Biochemist: The target is a winged helix-turn-helix transcriptional regulator from the Terrabacteria group, and the binder is a nanobody. Both chains are numbered sequentially from their first residue.
Target sequence: MVVEQFKALGDPVRWAIVRELQGGTRCACVLADVAQVSPTLLSHHLKVLREAGLITGVKRGRWIDYSLDTASSATLRTTLDTRVPVGR
Starting nanobody: EVQLVESGGGLVRAGGSLRLSCAASLRSSDLTINVMGWFRQDPGKEREFVAAIFLKYGSTSYPDSVKGRFTISKDNARNAVYLQMNNLKPEDTAVYYCAVVVRSRGALDGLLYWGQGTQVTVSS

The two are predicted to dock like this:
């Protein structure tokens, strides 16, 4: 589990997504803006993060709201420095 | 492609300190290291996360078991990280493995590489 999380966060786009979600629940559209990637590539990154146990998605009508998975991501998430600018 | 050289392990008494080093050699300019870290493993157990540093931003991560005692730092000039281990306890005894995630330009995902491991033994 933690090894998979380490690997998943070893991508700048996925790191940026997780950092954005530290500020609260976000829809895919917001995450697409943060990640600056295509919808197909965003879907891939979200799948990798979800399978690593770092995020959860909850369907709300036609879209999915994403949040950090607090139970399984706490070890890696607790020391991410929020003062560092979000990468592009 | 990627070679990891670990050093700095050994035998130390409880309360002592050790500094582990891990240097990564990249065979191509197309390769980028995104995160480096340390895991440790007792015989018969799964590898335990010890520390990570996310190289782009310098953010660090530690489990509660080592927080406040261990510090990971980087030397970008050498593609190296160091684990300063202070106030060592017998339960810190393990083989410590350097881990890196390396992504080639254009690749969809990075690959995880492991060092050979270095023994740390803390005697009471």
């Amino acid at each position: 589990m933690v090894v998979e999380q380490f690997k998943a966060l070893g991508d700048p786009v996925r790191w940026a997504i997780v950092r954005e979600l530290q500020g609260g629940t976000r829809c895919a559209c917001v995450l697409a803006d943060v990640a600056q990637v295509s919808p197909t590539l965003l879907s891939h990154h979200l799948k990798v993060l979800r399978e690593a146990g770092l995020i959860t998605g909850v369907k709300r009508g036609r879209w999915i709201d994403y949040s950090l998975d607090t139970a399984s991501s706490a070890t890696l998430r607790t020391t991410l420095d929020t003062r560092v600018p979000v990468g592009r | 492609e990627v070679q990891l050289v670990e050093s700095g392990g050994g035998l130390v008494r409880a309360g002592g300190s050790l500094r582990l080093s891990c240097a990564a050699s990249l065979r191509s300019s197309d390769l980028t290291i995104n995160v480096m870290g340390w895991f440790r493993q007792d015989p018969g157990k799964e590898r335990e996360f010890v520390a990570a540093i996310f190289l782009k931003y310098g953010s660090t991560s530690y489990p509660d078991s080592v927080k406040g005692r261990f510090t990971i730092s980087k030397d970008n000039a050498r593609n190296a990280v160091y684990l300063q281990m202070n106030n060592l306890k017998p339960e810190d005894t393990a083989v410590y493995y350097c881990a890196v995630v390396v992504r080639s330009r254009g690749a969809l995902d990075g690959l995880l590489y492991w060092g050979q491991g270095t023994q740390v033994t803390v005697s009471s």
Nobody has measured binding here: the structures and the effects of every mutation alike come from a structure prediction model. The starting design is the first incumbent. What does D109T do, in CDR3?

Structural biologist: This variant ranks worse, so the incumbent stays. In the starting design, the binder's D109 forms a salt bridge with the target's R14 and a hydrogen bond to its H44. With T109, the model no longer places the contact confidently. Threonine is polar but uncharged, so losing the attraction to R14 probably contributes.

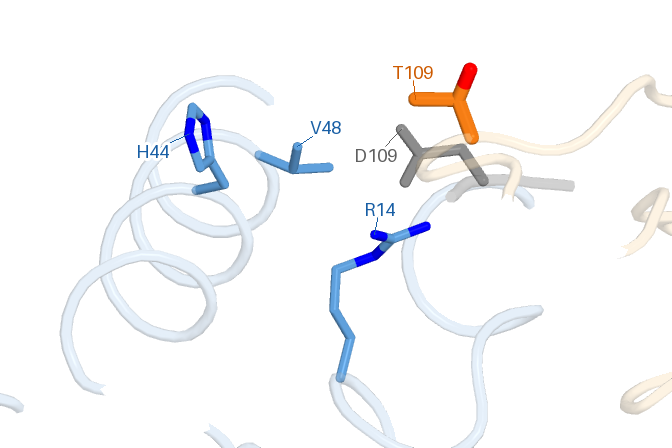
Close-up of D109T, with the old side chain gray, the new one orange, and the target's R14, H44 and V48 blue. Dashes in these pictures mark polar contacts in a single prediction; some don't hold up in repeat predictions, and the text doesn't count them.

Biochemist: Move to CDR2. What about Y57P?

Structural biologist: It ranks about level with the incumbent, which is kept. Y57 lies against the target's W15, and P57 does the same. The likely reading is that a nonpolar surface is enough beside W15 and that the tyrosine's ring and hydroxyl add little.

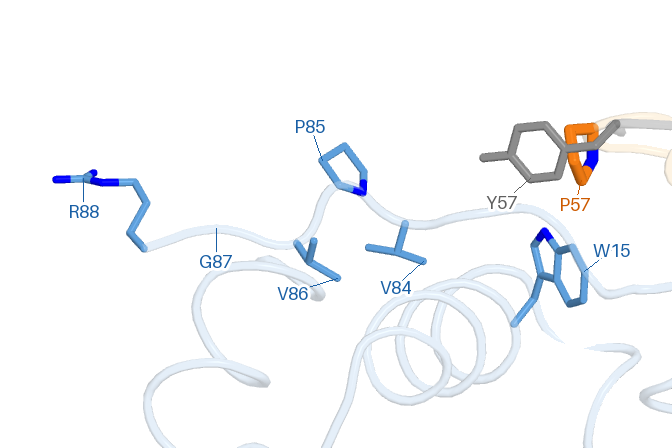
Close-up of Y57P beside the target's W15 and its tail residues V84 to R88.

Biochemist: And L112I, near the end of CDR3?

Structural biologist: No real change in rank, and the incumbent remains. L112 rests on the target's F6, and I112 keeps that contact. Elsewhere, the binder's F54 loses its contact with the target's L80. Leucine and isoleucine are equally greasy and nearly equal in size, which probably explains the tie.

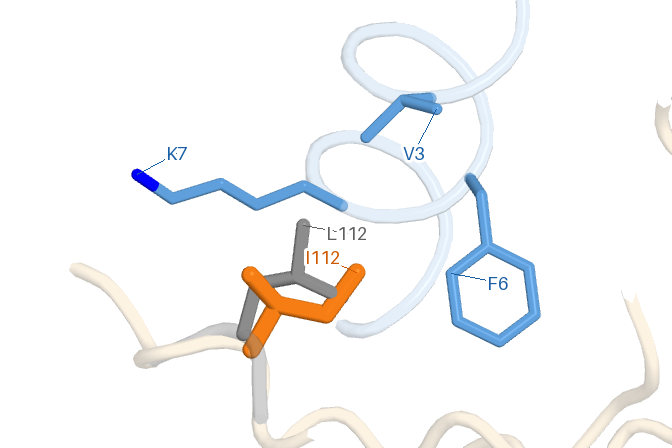
Close-up of L112I near the target's V3, F6 and K7.

Biochemist: Now two mutations together: G37H in CDR1 and S59G in CDR2.

Structural biologist: The variant ranks far worse and is dropped. Before the change, G37 only grazes the target's F6, while S59 sits against L80. Afterwards neither position has a reliable placement. H37 brings bulk where there was none, and G59 removes a side chain; either could do harm, and the pair can't be separated.

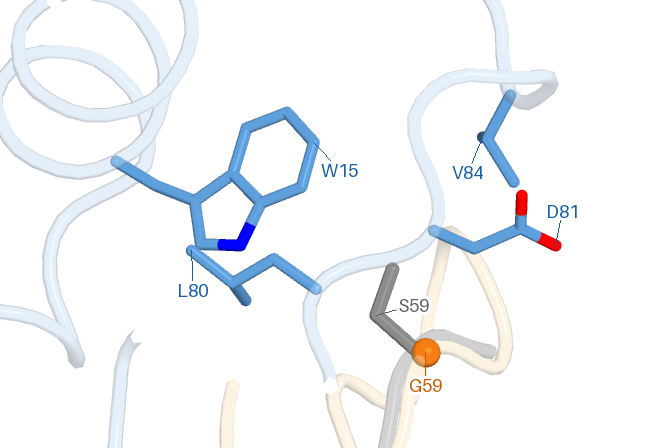
Close-up of S59G, laid onto the earlier design's pose, with the target's W15, L80, D81 and V84.

Biochemist: Another pair, both in CDR3: A99Y and V101W.

Structural biologist: This one also ranks far worse, leaving the incumbent in place. A99 touches the target's F6, and V101 covers F6 and G10. With Y99 and W101 the model finds no dependable arrangement for either. Two large aromatic rings replacing small side chains may simply be too bulky here, though the test doesn't say which matters more.

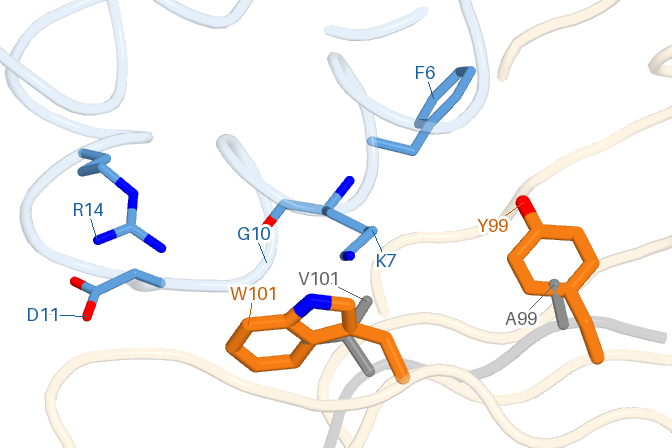
Close-up of A99Y and V101W with the target's F6, K7, G10, D11 and R14.

Biochemist: Staying in CDR3, what do V100W and R103H do together?

Structural biologist: They rank about the same as the incumbent, which carries on. V100 brushes F6 on the target, and W100 has no lasting contact there. R103 is only loosely near D11, whereas H103 settles against it. L112 also gains K7, but N34 loses its packing on G10 and F54 its contact with L80. The gains and losses may roughly offset each other.

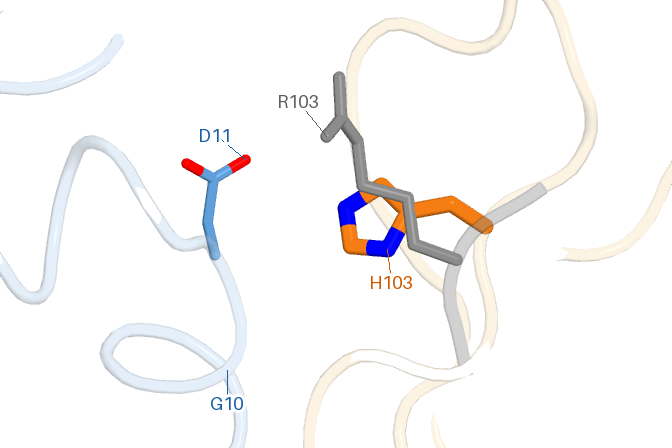
Close-up of R103H with the target's G10 and D11.

Biochemist: Back to position 109, this time with a partner: D109E and L112W.

Structural biologist: The variant ranks far worse, and the incumbent holds. D109 had its salt bridge to the target's R14 and hydrogen bond to H44, and L112 its contact with F6. None of these can be read with confidence for E109 or W112. Glutamate keeps the negative charge, so charge alone evidently doesn't secure the site, although W112's added bulk could be the culprit.

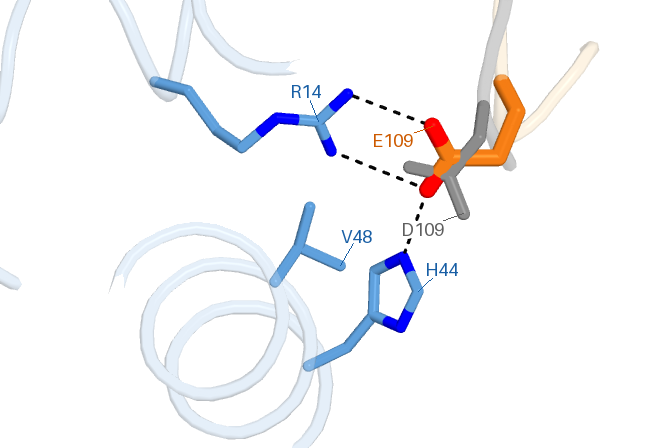
Close-up of D109E with the target's R14, H44 and V48.

Biochemist: Then S61Y in CDR2 combined with D109S in CDR3?

Structural biologist: Worse in rank, so it is not carried forward. The side chain of S61 hydrogen-bonds to the target's T79 and to the backbone of T75 and L76, and its own backbone also bonds to T79. The model places neither Y61 nor S109 reliably. Like T109, S109 lacks the charge that faces R14, which may account for some of the drop; Y61's share is unknown.

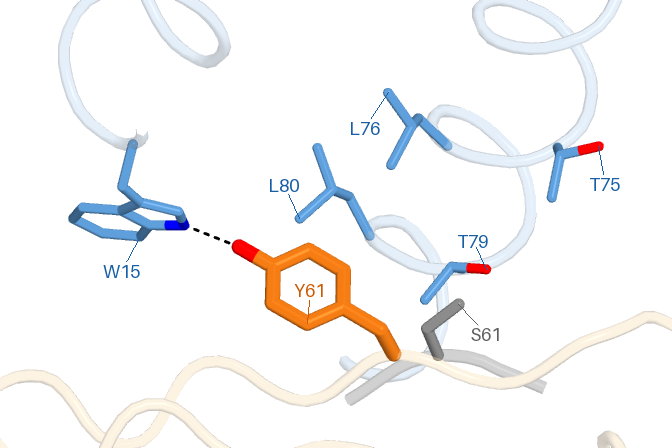
Close-up of S61Y with the target's W15, T75, L76, T79 and L80.

Biochemist: What of N34Y, in CDR1?

Structural biologist: It ranks about even with the incumbent, which stays. N34 hydrogen-bonds to the backbone of the target's G10 and packs against G10 and P12. Y34 gives up the hydrogen bond but keeps both packing contacts, while F54 loses L80. The larger aromatic surface perhaps compensates for the missing bond.

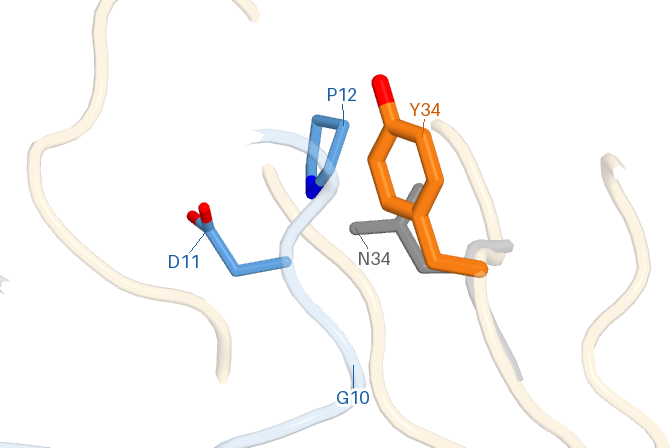
Close-up of N34Y with the target's G10, D11 and P12.

Biochemist: Next, two CDR2 mutations: K56A and S59D.

Structural biologist: This variant ranks better and becomes the new incumbent. S59 merely touched the target's L80. D59 instead hydrogen-bonds to W15, packs on it, and forms a salt bridge with R19. Position 56 has no steady target contact before or after. The new acid facing a basic residue is the likeliest source of the gain, but the mutations were tested together. The gain comes despite two lost hydrogen bonds, N34 to the G10 backbone and S61 to T79.

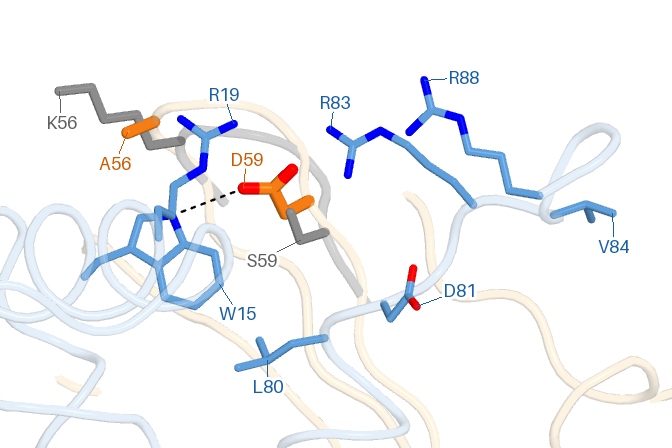
Close-up of K56A and S59D with the target's W15, R19, L80, D81, R83, V84 and R88.

Biochemist: On that new background, what does L108P do in CDR3?

Structural biologist: Its rank is essentially unchanged, and the K56A/S59D design remains the incumbent. In this incumbent, L108 makes only loose contact with the target's D11, R14, L41, H44 and H45. P108 stays similarly loose around D11, R14 and H44, while R103 now rests against D11. A side chain with so light a hold probably has little to lose.

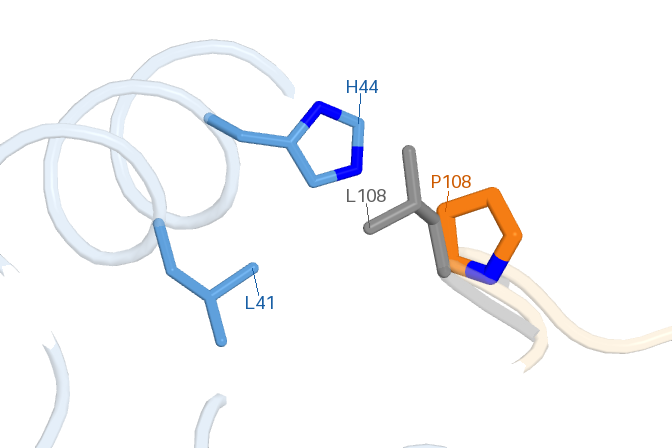
Close-up of L108P with the target's L41 and H44.

Biochemist: Now a CDR1 pair, V35L and M36V.

Structural biologist: The pair ranks better, and both mutations are carried forward. V35 covers the target's F6 and G10; L35 keeps those and adds L9. Position 36 only skims F6 either way. N34 regains its hydrogen bond to the G10 backbone, although A52 loses F6. Leucine's extra greasy reach is a plausible reason, but M36V can't be excluded as a contributor.

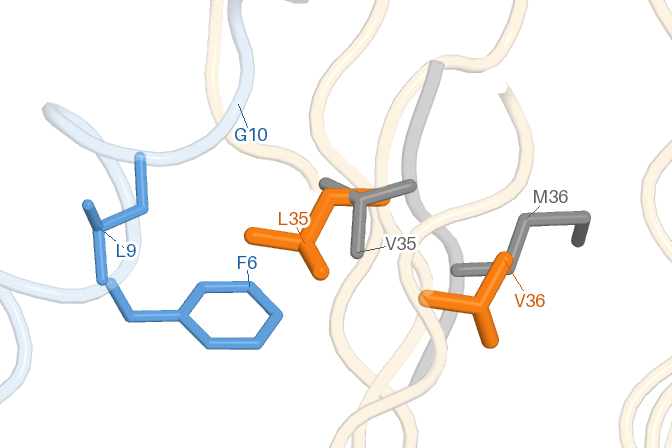
Close-up of V35L and M36V with the target's F6, L9 and G10.

Biochemist: Y57P again, now on this incumbent?

Structural biologist: Again about the same, and again the incumbent is retained. Here Y57 packs on both W15 and R19 of the target, while P57 only lightly touches them. A52 recovers its contact with F6. Even with weaker contact at 57 the rank holds, which suggests that this position contributes little by itself.

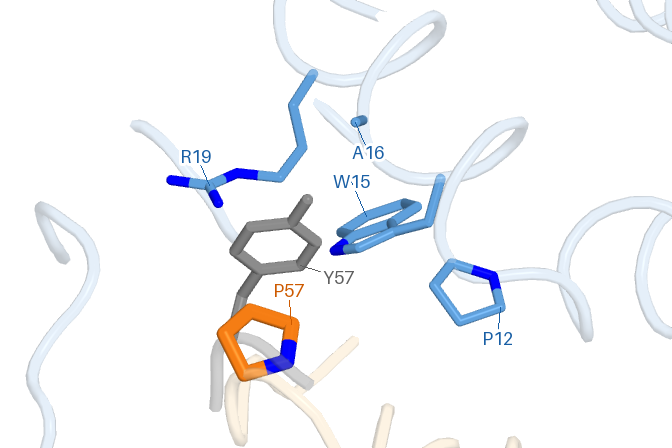
Close-up of Y57P with the target's P12, W15, A16 and R19.

Biochemist: And V102A, in CDR3?

Structural biologist: It ranks better and takes over as the incumbent. The contacts don't explain why. Neither V102 nor A102 holds steadily to the target, N34 loses its packing on G10, and D109 now sits close to the target's D11, a like charge that should be unfavorable if anything.

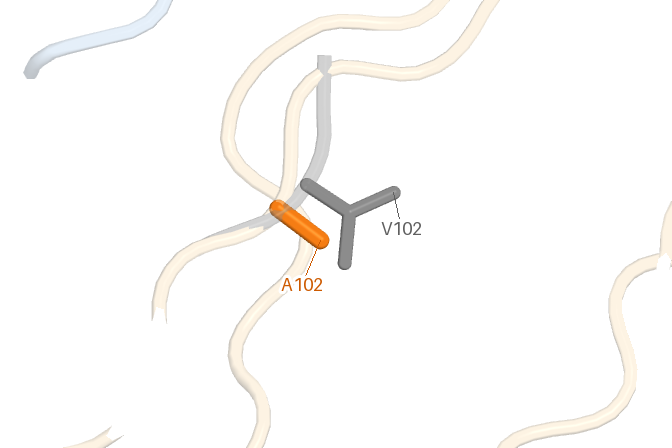
Close-up of V102A, where no target residue is close enough to be drawn.

Biochemist: Returning to position 112, what does L112F do?

Structural biologist: The variant ranks worse, so the incumbent is unchanged. L112 packs on the target's F6 and K7. F112 keeps both and adds V3, and R103 even gains a salt bridge with D11. More contacts don't mean a better rank here; the larger ring may fit less comfortably than leucine or the similarly sized isoleucine.

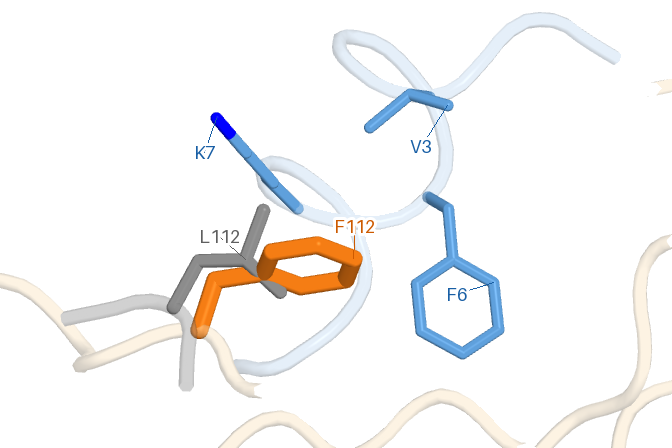
Close-up of L112F with the target's V3, F6 and K7.

Biochemist: Two CDR2 mutations together, F54M and D59V?

Structural biologist: They come out about level, and the incumbent stays. F54 packs on the target's L9 and W15; M54 uses G10 and W15. D59 now has salt bridges with both R19 and R83, plus its hydrogen bond to W15. V59 loses all of those, keeping only packing on W15 and gaining T82. New hydrogen bonds elsewhere, from Y57 to the P12 backbone and S61 to the T79 backbone, may help make up the difference.

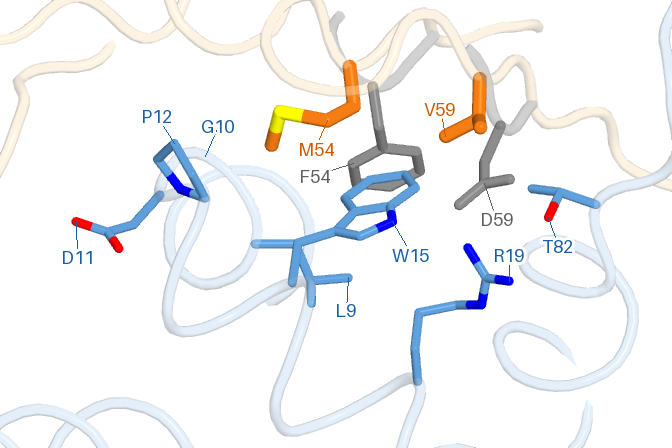
Close-up of F54M and D59V with the target's L9, G10, D11, P12, W15, R19 and T82.

Biochemist: And D59Y alone?

Structural biologist: This ranks worse, and the incumbent is kept. Y59 still packs on the target's W15 and R19 and hydrogen-bonds to R19, but both salt bridges are gone. Lost charge can't be the whole story, since V59 loses it too and holds level alongside M54. Tyrosine's size may add to the problem.

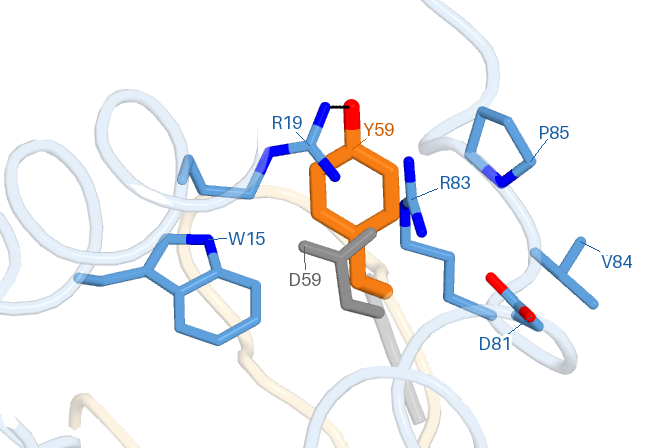
Close-up of D59Y with the target's W15, R19, D81, R83, V84 and P85.

Biochemist: So which design stands at the top, and what does it teach?

Structural biologist: The best is the V102A variant, which carries V35L, M36V, K56A, S59D and V102A. It ranks far better than the starting design, and its interface is predicted with confidence.
Best design: EVQLVESGGGLVRAGGSLRLSCAASLRSSDLTINLVGWFRQDPGKEREFVAAIFLAYGDTSYPDSVKGRFTISKDNARNAVYLQMNNLKPEDTAVYYCAVVARSRGALDGLLYWGQGTQVTVSS

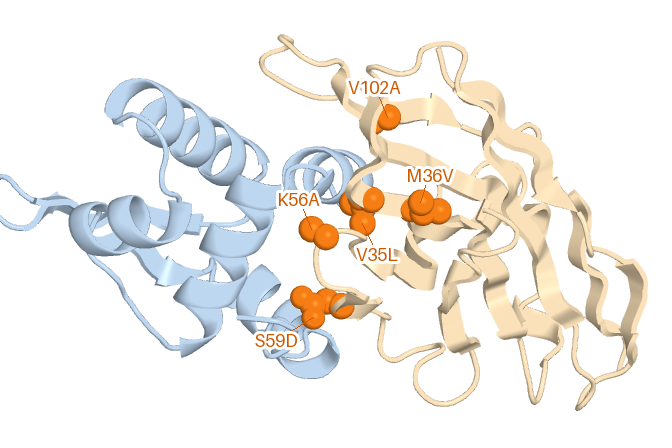
The whole complex, with the target pale blue, the binder pale orange, and the side chains that differ from the start as orange spheres.

Biochemist: What, then, does this target want from a binder?

Structural biologist: The predictions favor greasy side chains of modest size over the target's F6, L9 and G10. Leucine suits position 35, though it was tested only with M36V. At 112, leucine and isoleucine do equally well, while phenylalanine ranks worse. At 99 and 101, small residues are the safer choice, since the tyrosine and tryptophan pair ranks far worse.

Around the target's basic residues, acids are favored. Aspartate at 109 faces R14 and H44, and no replacement tried there keeps pace, though only threonine was tested alone. Aspartate at 59 reaches W15, R19 and R83. Valine is tolerated there alongside M54, but tyrosine is best avoided.

Positions 34, 57 and 108 are forgiving: the swaps tried there leave the rank about the same. Changes at 37 and 61 appear only in losing pairs, so they call for caution rather than a rule. Alanine at 102 helps for reasons the contacts don't reveal, a reminder that counting contacts alone is a poor guide.